The target was ribonuclease P protein component 4: MRELARERIDILFNMAVKVYPHNKELARRYVFLAFKIAMRARIRIPRRWRWRYCKKCFSPMIPGVNALVRIKPKGESYIVIHCLDCGNIYRIPLKRRDRGR

The starting binder was a nanobody: EVQLQASGGGLVQAGGSLRLSCAASGSDYDRIYMAWYRQSPGKERELVAKSYLRDTDYADSVKGRFTISNDAAKNTVDLQMNSLKPEDTAVYYCNAYFARFRGGRFYAEDVWGQGTQVTVSS

The site on the target combined a hydrophobic patch, including Phe32, Phe35, Ala38, Met39, Ile45 and Phe58, with many arginines and lysines. Every structure and outcome here came from computation, with no affinity measured. Each mutant was made from the best design so far, the baseline.

The first mutant had glycine in place of Ala99, which rested on target Phe32, and lysine in place of Arg105, a fellow CDR3 residue with no lasting contact. Its predicted affinity class was severely compromised. No reliable pose emerged to explain why, and the starting design remained the baseline.

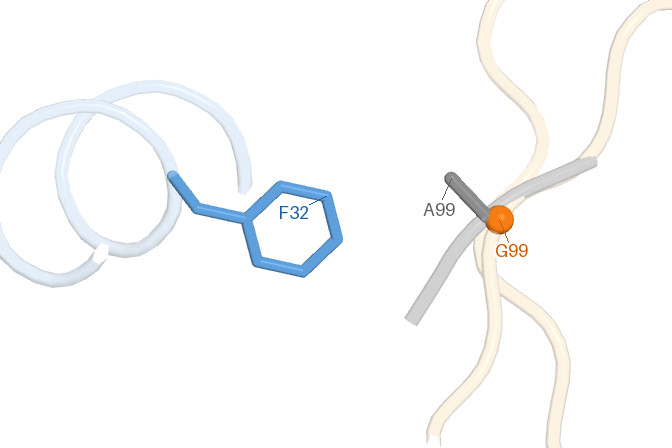
Glycine in place of Ala99, overlaid on the earlier pose beside target Phe32, with the old side chain gray, the new orange and the target blue. In every panel, a dashed line is a polar contact in that particular model; a bond that most other predictions lack is treated as absent in the text.

In CDR2 came arginine in place of Tyr52 and glutamate in place of Asp55. The tyrosine touched target Phe35 and Lys55 and hydrogen-bonded to target Tyr53; the aspartate formed a salt bridge with target Arg44. With these in place, modelled engagement was far worse than the baseline's. Both polar links disappeared, and the arginine lay near target Lys55, probably adding repulsion.

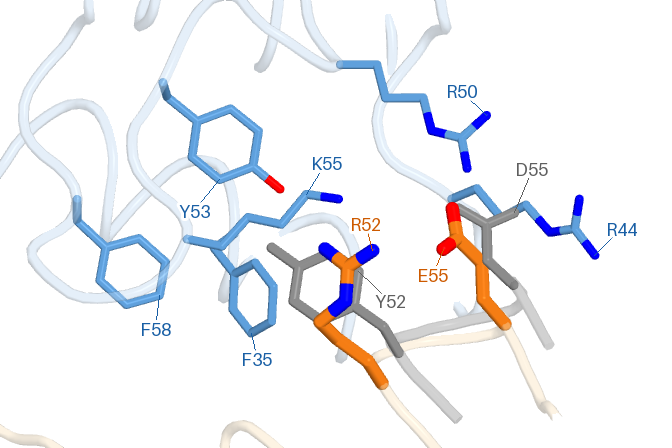
Arginine and glutamate in place of Tyr52 and Asp55, with target Phe35, Arg44, Tyr53 and Lys55.

Lysine in place of Arg105 was then paired with histidine in place of Tyr107; neither original residue held a steady contact. The predicted effect on binding was favorable, and both mutations entered the baseline. The lysine only grazed target Glu25 and the histidine found no partner, so contacts did not explain the gain.

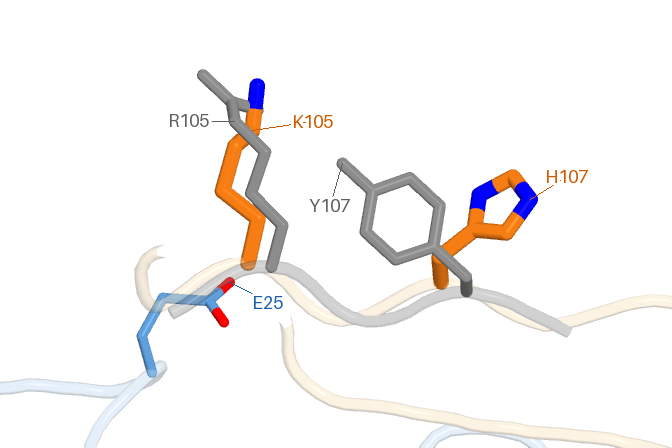
Lysine and histidine in place of Arg105 and Tyr107, with target Glu25.

Next came alanine in place of Ile32 in CDR1 and glutamate in place of Phe106 in CDR3. The isoleucine met target Phe32, Phe35 and Phe58; the phenylalanine met target Arg28, Phe32, Lys56, Cys57 and Phe58. Expected affinity was heavily compromised. The binder changed pose, with the alanine disengaged and the glutamate salt-bridged to target Arg29. The new charge pair apparently could not replace the hydrophobic packing.

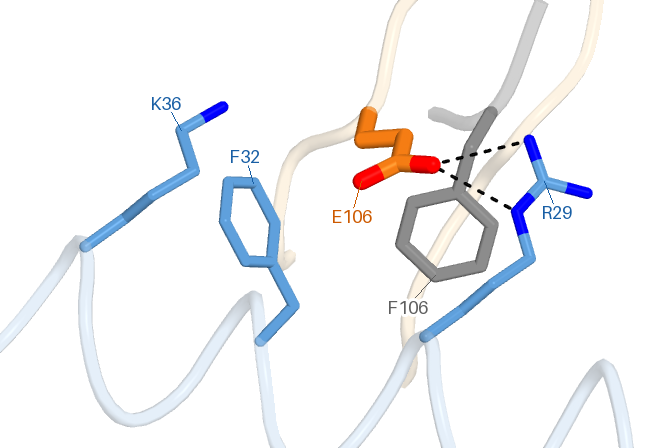
Glutamate in place of Phe106, the old binder overlaid on the new pose, with target Arg29, Phe32 and Lys36.

Methionine in place of Leu53 accompanied arginine in place of Gly104. The CDR2 leucine nestled among target Phe35, Ala38, Met39 and Ile45, while the CDR3 glycine brushed target Glu25. The target was predicted to be engaged much less well than by the baseline. The methionine missed target Met39, and the arginine skimmed target Glu25 and Arg29. Either a looser fit or a less pliable CDR3 could have been responsible.

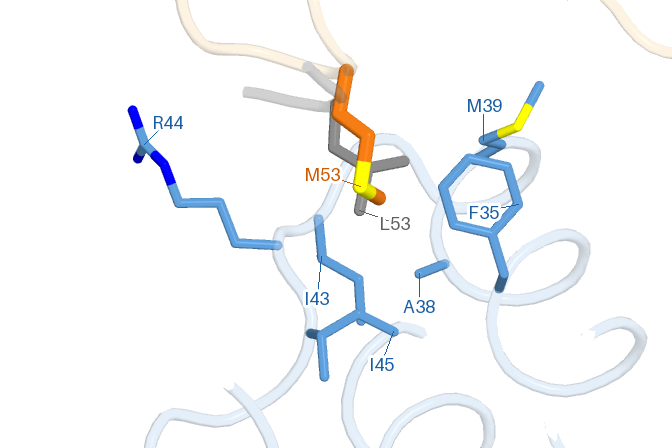
Methionine in place of Leu53, among target Phe35, Ala38, Met39 and Ile45.

Another mutant had leucine in place of both Arg54 and Tyr97. The CDR2 arginine lay along target Arg42, Ile43 and Arg44, with hydrogen bonds at either end; the CDR3 tyrosine leaned on target Lys56 and bonded to its backbone. The computed call on binding was strongly unfavorable. The binder could not be placed with confidence, plausibly because leucine side chains cannot form hydrogen bonds.

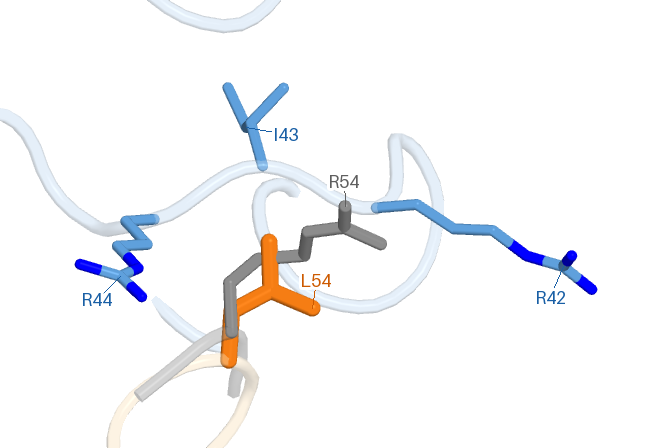
Leucine in place of Arg54, with target Arg42, Ile43 and Arg44.

Phenylalanine in place of Leu53, on the hydrophobic patch, came with asparagine in place of Gly104, near target Glu25. Predicted affinity fell sharply. The ring reached target Ile43 and Arg44 but missed Ile45, and binder Asp55 stopped packing against that arginine. The asparagine made only glancing contacts, while the backbone of binder Gly103 gained a hydrogen bond to target Arg29. The bulkier ring may have crowded CDR2.

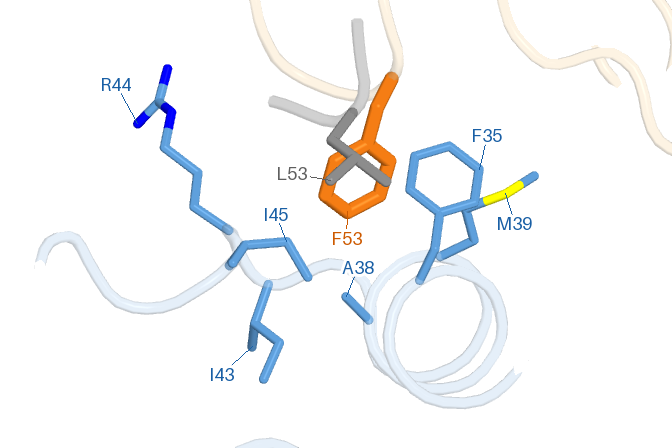
Phenylalanine in place of Leu53, with target Phe35, Met39, Ile43, Arg44 and Ile45.

Phenylalanine in place of Tyr97 removed a hydroxyl beside target Lys56, and valine in place of Gly104 added bulk near target Glu25. With both present, modelled engagement fell far below the baseline's. The pose changed, taking the ring to target Arg8, Ile11 and Leu12 and leaving the valine unengaged. The hydroxyl may have helped position the binder, though the valine could also have been responsible.

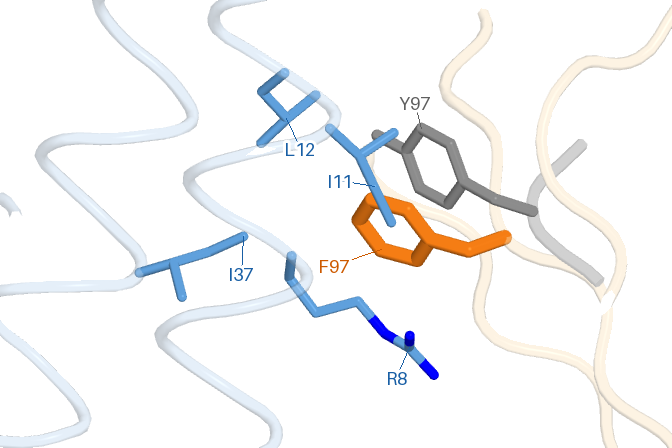
Phenylalanine in place of Tyr97, the old binder overlaid on the new pose, with target Arg8, Ile11 and Leu12.

The next mutant carried phenylalanine in place of Tyr33, a CDR1 hydrogen-bond partner of target Lys56, and valine in place of Ala99, against target Phe32. The predicted effect was very unfavorable. No dependable pose resulted, so crowding by the branched valine was only a conjecture.

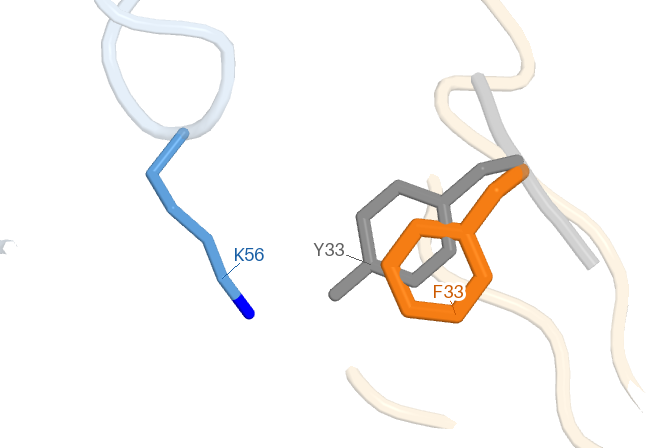
Phenylalanine in place of Tyr33, overlaid on the earlier pose beside target Lys56.

Asparagine in place of Arg31 in CDR1 joined alanine in place of Gly104. The arginine had grazed target Phe35 and Met39, and the glycine target Glu25. Computed affinity was badly compromised, and no pose was convincing. Such faint contacts did not explain the loss; perhaps CDR3 needed a backbone shape that suited glycine.

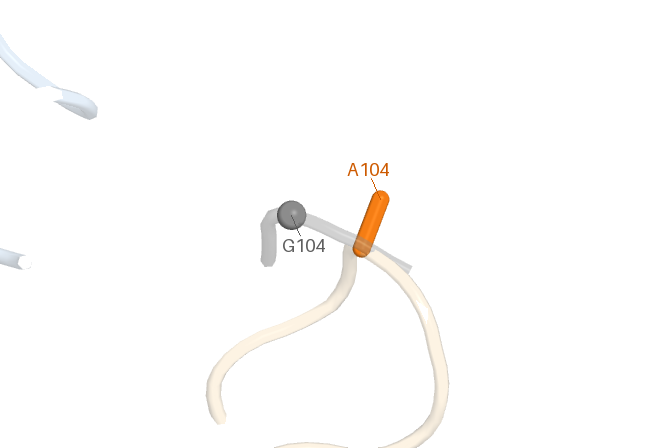
Alanine in place of Gly104, overlaid on the earlier pose.

Phenylalanine in place of Leu53 returned to the hydrophobic patch, now with asparagine in place of Asp55, the partner of target Arg44. This mutant was expected to engage the target far more weakly than the baseline. Its placement was uncertain, but extra bulk and the loss of a complementary charge were both plausible causes.

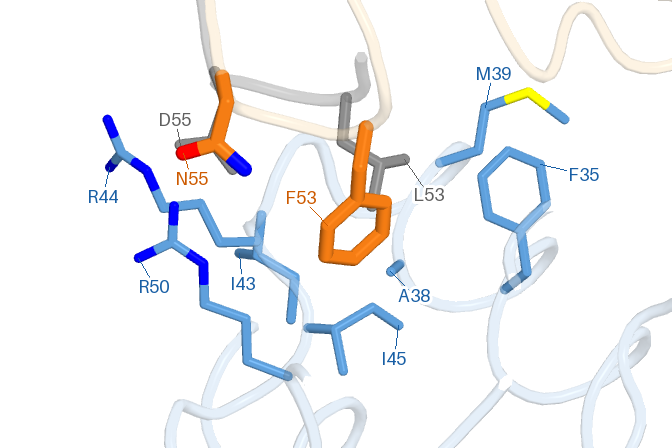
Phenylalanine and asparagine in place of Leu53 and Asp55, overlaid on the earlier pose with target Phe35, Met39, Arg44 and Ile45.

Glycine in place of Tyr97 removed the ring beside target Lys56, and aspartate in place of Phe101 removed another CDR3 ring against target Arg28, Arg29 and Phe32. The computed call was strongly unfavorable. The aspartate kept target Phe32 and salt-bridged to target Arg29, but the glycine held nothing. Binder Phe106 and Asp110 gained contacts, while binder Asp30 and Tyr33 lost their links to target Lys36 and Lys56, respectively. The rearrangement seemingly cost more than it recovered.

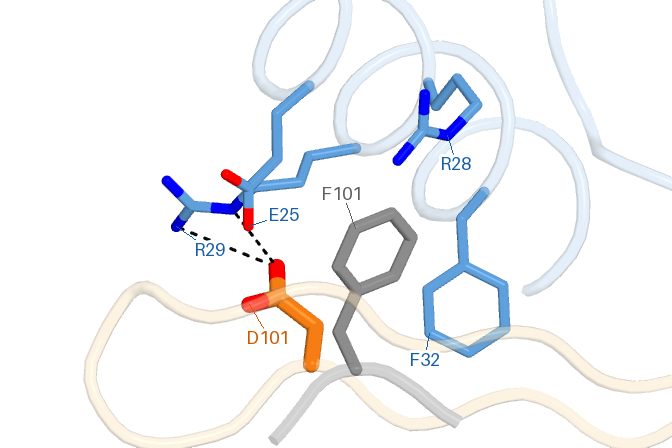
Aspartate in place of Phe101, with target Arg28, Arg29 and Phe32.

Proline in place of Leu53 and asparagine in place of Asp55 again altered the residues facing the hydrophobic patch and target Arg44. Predicted affinity dropped steeply. The proline retained only target Phe35 and Met39, and the asparagine merely brushed target Arg50 and Lys55. Binder Tyr52 also lost target Phe35 and Tyr53, suggesting that the disturbance spread through CDR2.

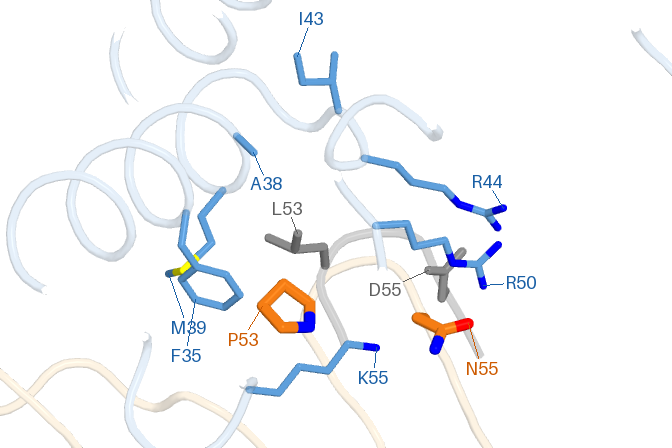
Proline and asparagine in place of Leu53 and Asp55, with target Phe35, Met39, Arg44, Arg50 and Lys55.

Alanine in place of Met34, a CDR1 residue without steady contact, accompanied glycine in place of Ala99, against target Phe32. With these in place, modelled engagement was better than the baseline's, and both were kept. The glycine scarcely reached target Phe32, and binder Phe106 lost target Arg28, so contacts left the gain unexplained. The baseline now contained both mutations of the unsuccessful first mutant, suggesting that their effect depended on the surrounding sequence.

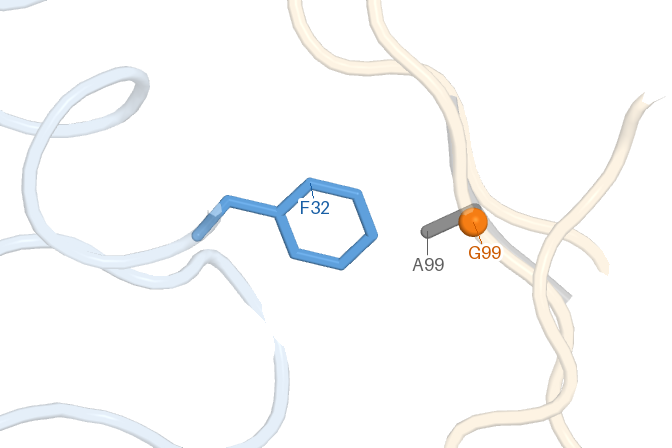
Glycine in place of Ala99, with target Phe32.

Isoleucine in place of Tyr52 came with tryptophan in place of Tyr97. The former tyrosine had contacted target Phe35, Tyr53 and Lys55, the latter target Lys56. The predicted effect on binding was highly unfavorable, with no trustworthy pose. Hydrophobic bulk alone probably could not reproduce the tyrosines' shapes and hydrogen bonds.

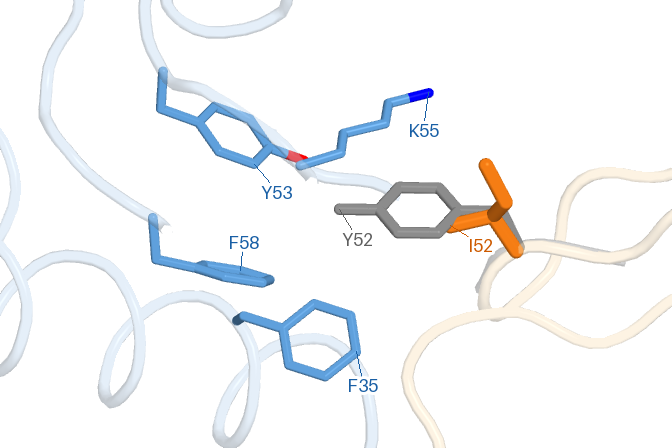
Isoleucine in place of Tyr52, overlaid on the earlier pose with target Phe35, Tyr53 and Lys55.

Valine in place of Leu53 shortened the side chain on the hydrophobic patch, and arginine in place of Lys105 restored the original residue near target Glu25. Expected affinity was compromised, though less drastically than in the other losses. The arginine still grazed that glutamate, but the valine missed target Ile45, probably being too short. Binder Asp30 also lost target Met39, and binder Arg54 its backbone hydrogen bond to target Arg44.

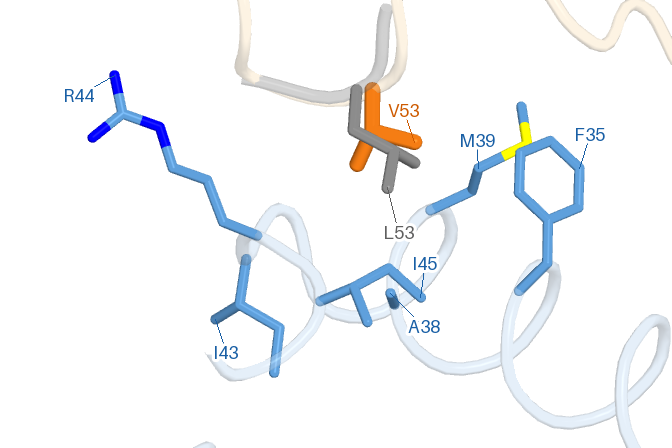
Valine in place of Leu53, among target Phe35, Ala38, Met39 and Ile45.

Glutamate in place of Tyr97, against target Lys56, was combined with tyrosine in place of Gly104, near target Glu25. The target was predicted to be engaged far less well than by the baseline. No clear pose emerged; an acid near the lysine apparently could not offset losing the ring, the glycine or both.

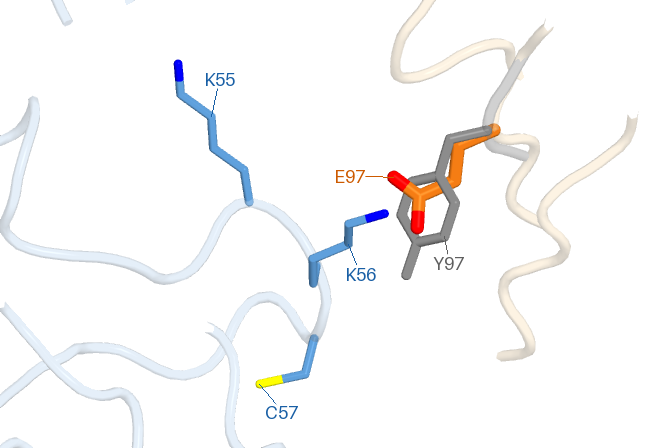
Glutamate in place of Tyr97, overlaid on the earlier pose with target Lys55, Lys56 and Cys57.

Leucine in place of Asp30 joined histidine in place of Gly99. The CDR1 aspartate lay against target Phe32, Lys36 and Met39, and the glycine just reached target Phe32. The computed call was strongly unfavorable. The leucine added target Phe35, while the histidine met target Phe32 and Phe58 and bonded to the backbone of target Lys55 and Lys56. Despite further gains in CDR3, binder Ile32, Tyr33 and Leu53 lost contacts, and binder Arg54 approached the like-charged target Arg42. The new contacts may have displaced better ones.

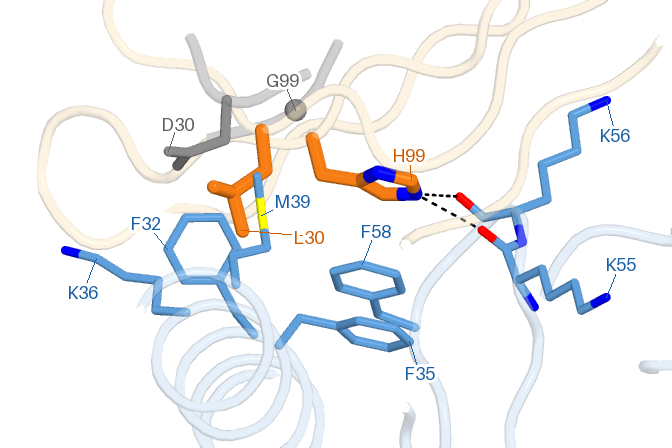
Leucine and histidine in place of Asp30 and Gly99, with target Phe32, Phe35, Lys36, Lys56 and Phe58.

Serine in place of Tyr33, which hydrogen-bonded to target Lys56, came with alanine in place of Glu109, a CDR3 residue without lasting contact. Predicted affinity improved, and both mutations entered the baseline. Neither new residue steadily touched the target, leaving the gain unexplained, although the tyrosine's hydrogen bond appeared dispensable here.

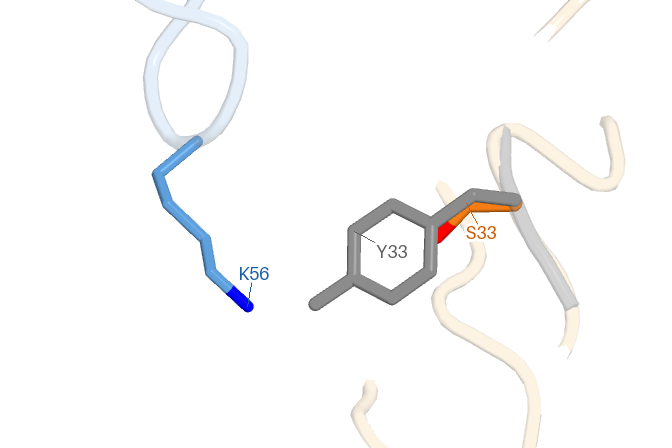
Serine in place of Tyr33, with target Lys56.

That mutant was the best design overall, with a confidently modelled interface and far better predicted binding than the start. It carried Ser33, Ala34, Gly99, Lys105, His107 and Ala109: EVQLQASGGGLVQAGGSLRLSCAASGSDYDRISAAWYRQSPGKERELVAKSYLRDTDYADSVKGRFTISNDAAKNTVDLQMNSLKPEDTAVYYCNAYFGRFRGGKFHAADVWGQGTQVTVSS

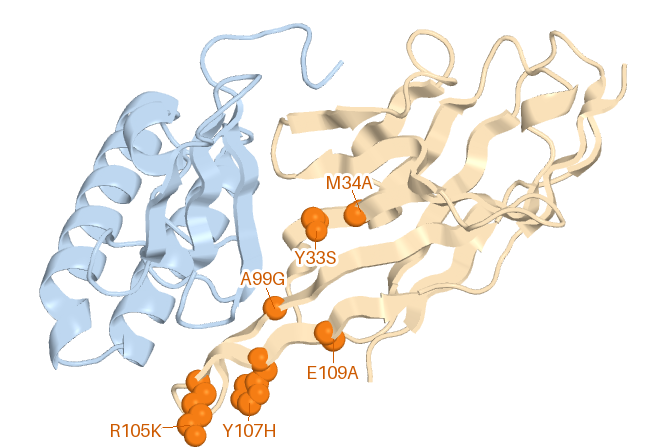
The final complex, with the target pale blue, the binder pale orange and side chains that differ from the start as orange spheres.

The predictions favored a binder that covered the target's hydrophobic patch with closely fitted side chains: aliphatic Ile32 against its phenylalanines, aromatic Phe101 and Phe106 around target Phe32, and Leu53 reaching both target Met39 and Ile45. Around these they favored specific polar partners. Binder Tyr52 and Tyr97 combined packing with hydrogen bonds, binder Arg54 followed the target loop from Arg42 to Arg44, and binder Asp30 and Asp55 paired with target Lys36 and Arg44.

The predictions disfavored mutants that reshaped binder Leu53, traded interface rings for acids, set a positive charge beside target Lys55 or replaced binder Gly104. Gains came from changes at the margins of the interface or outside it, toward smaller side chains, with the central contacts largely preserved. Because the mutations came in pairs, these preferences belonged to combinations, and no single mutation could claim the credit.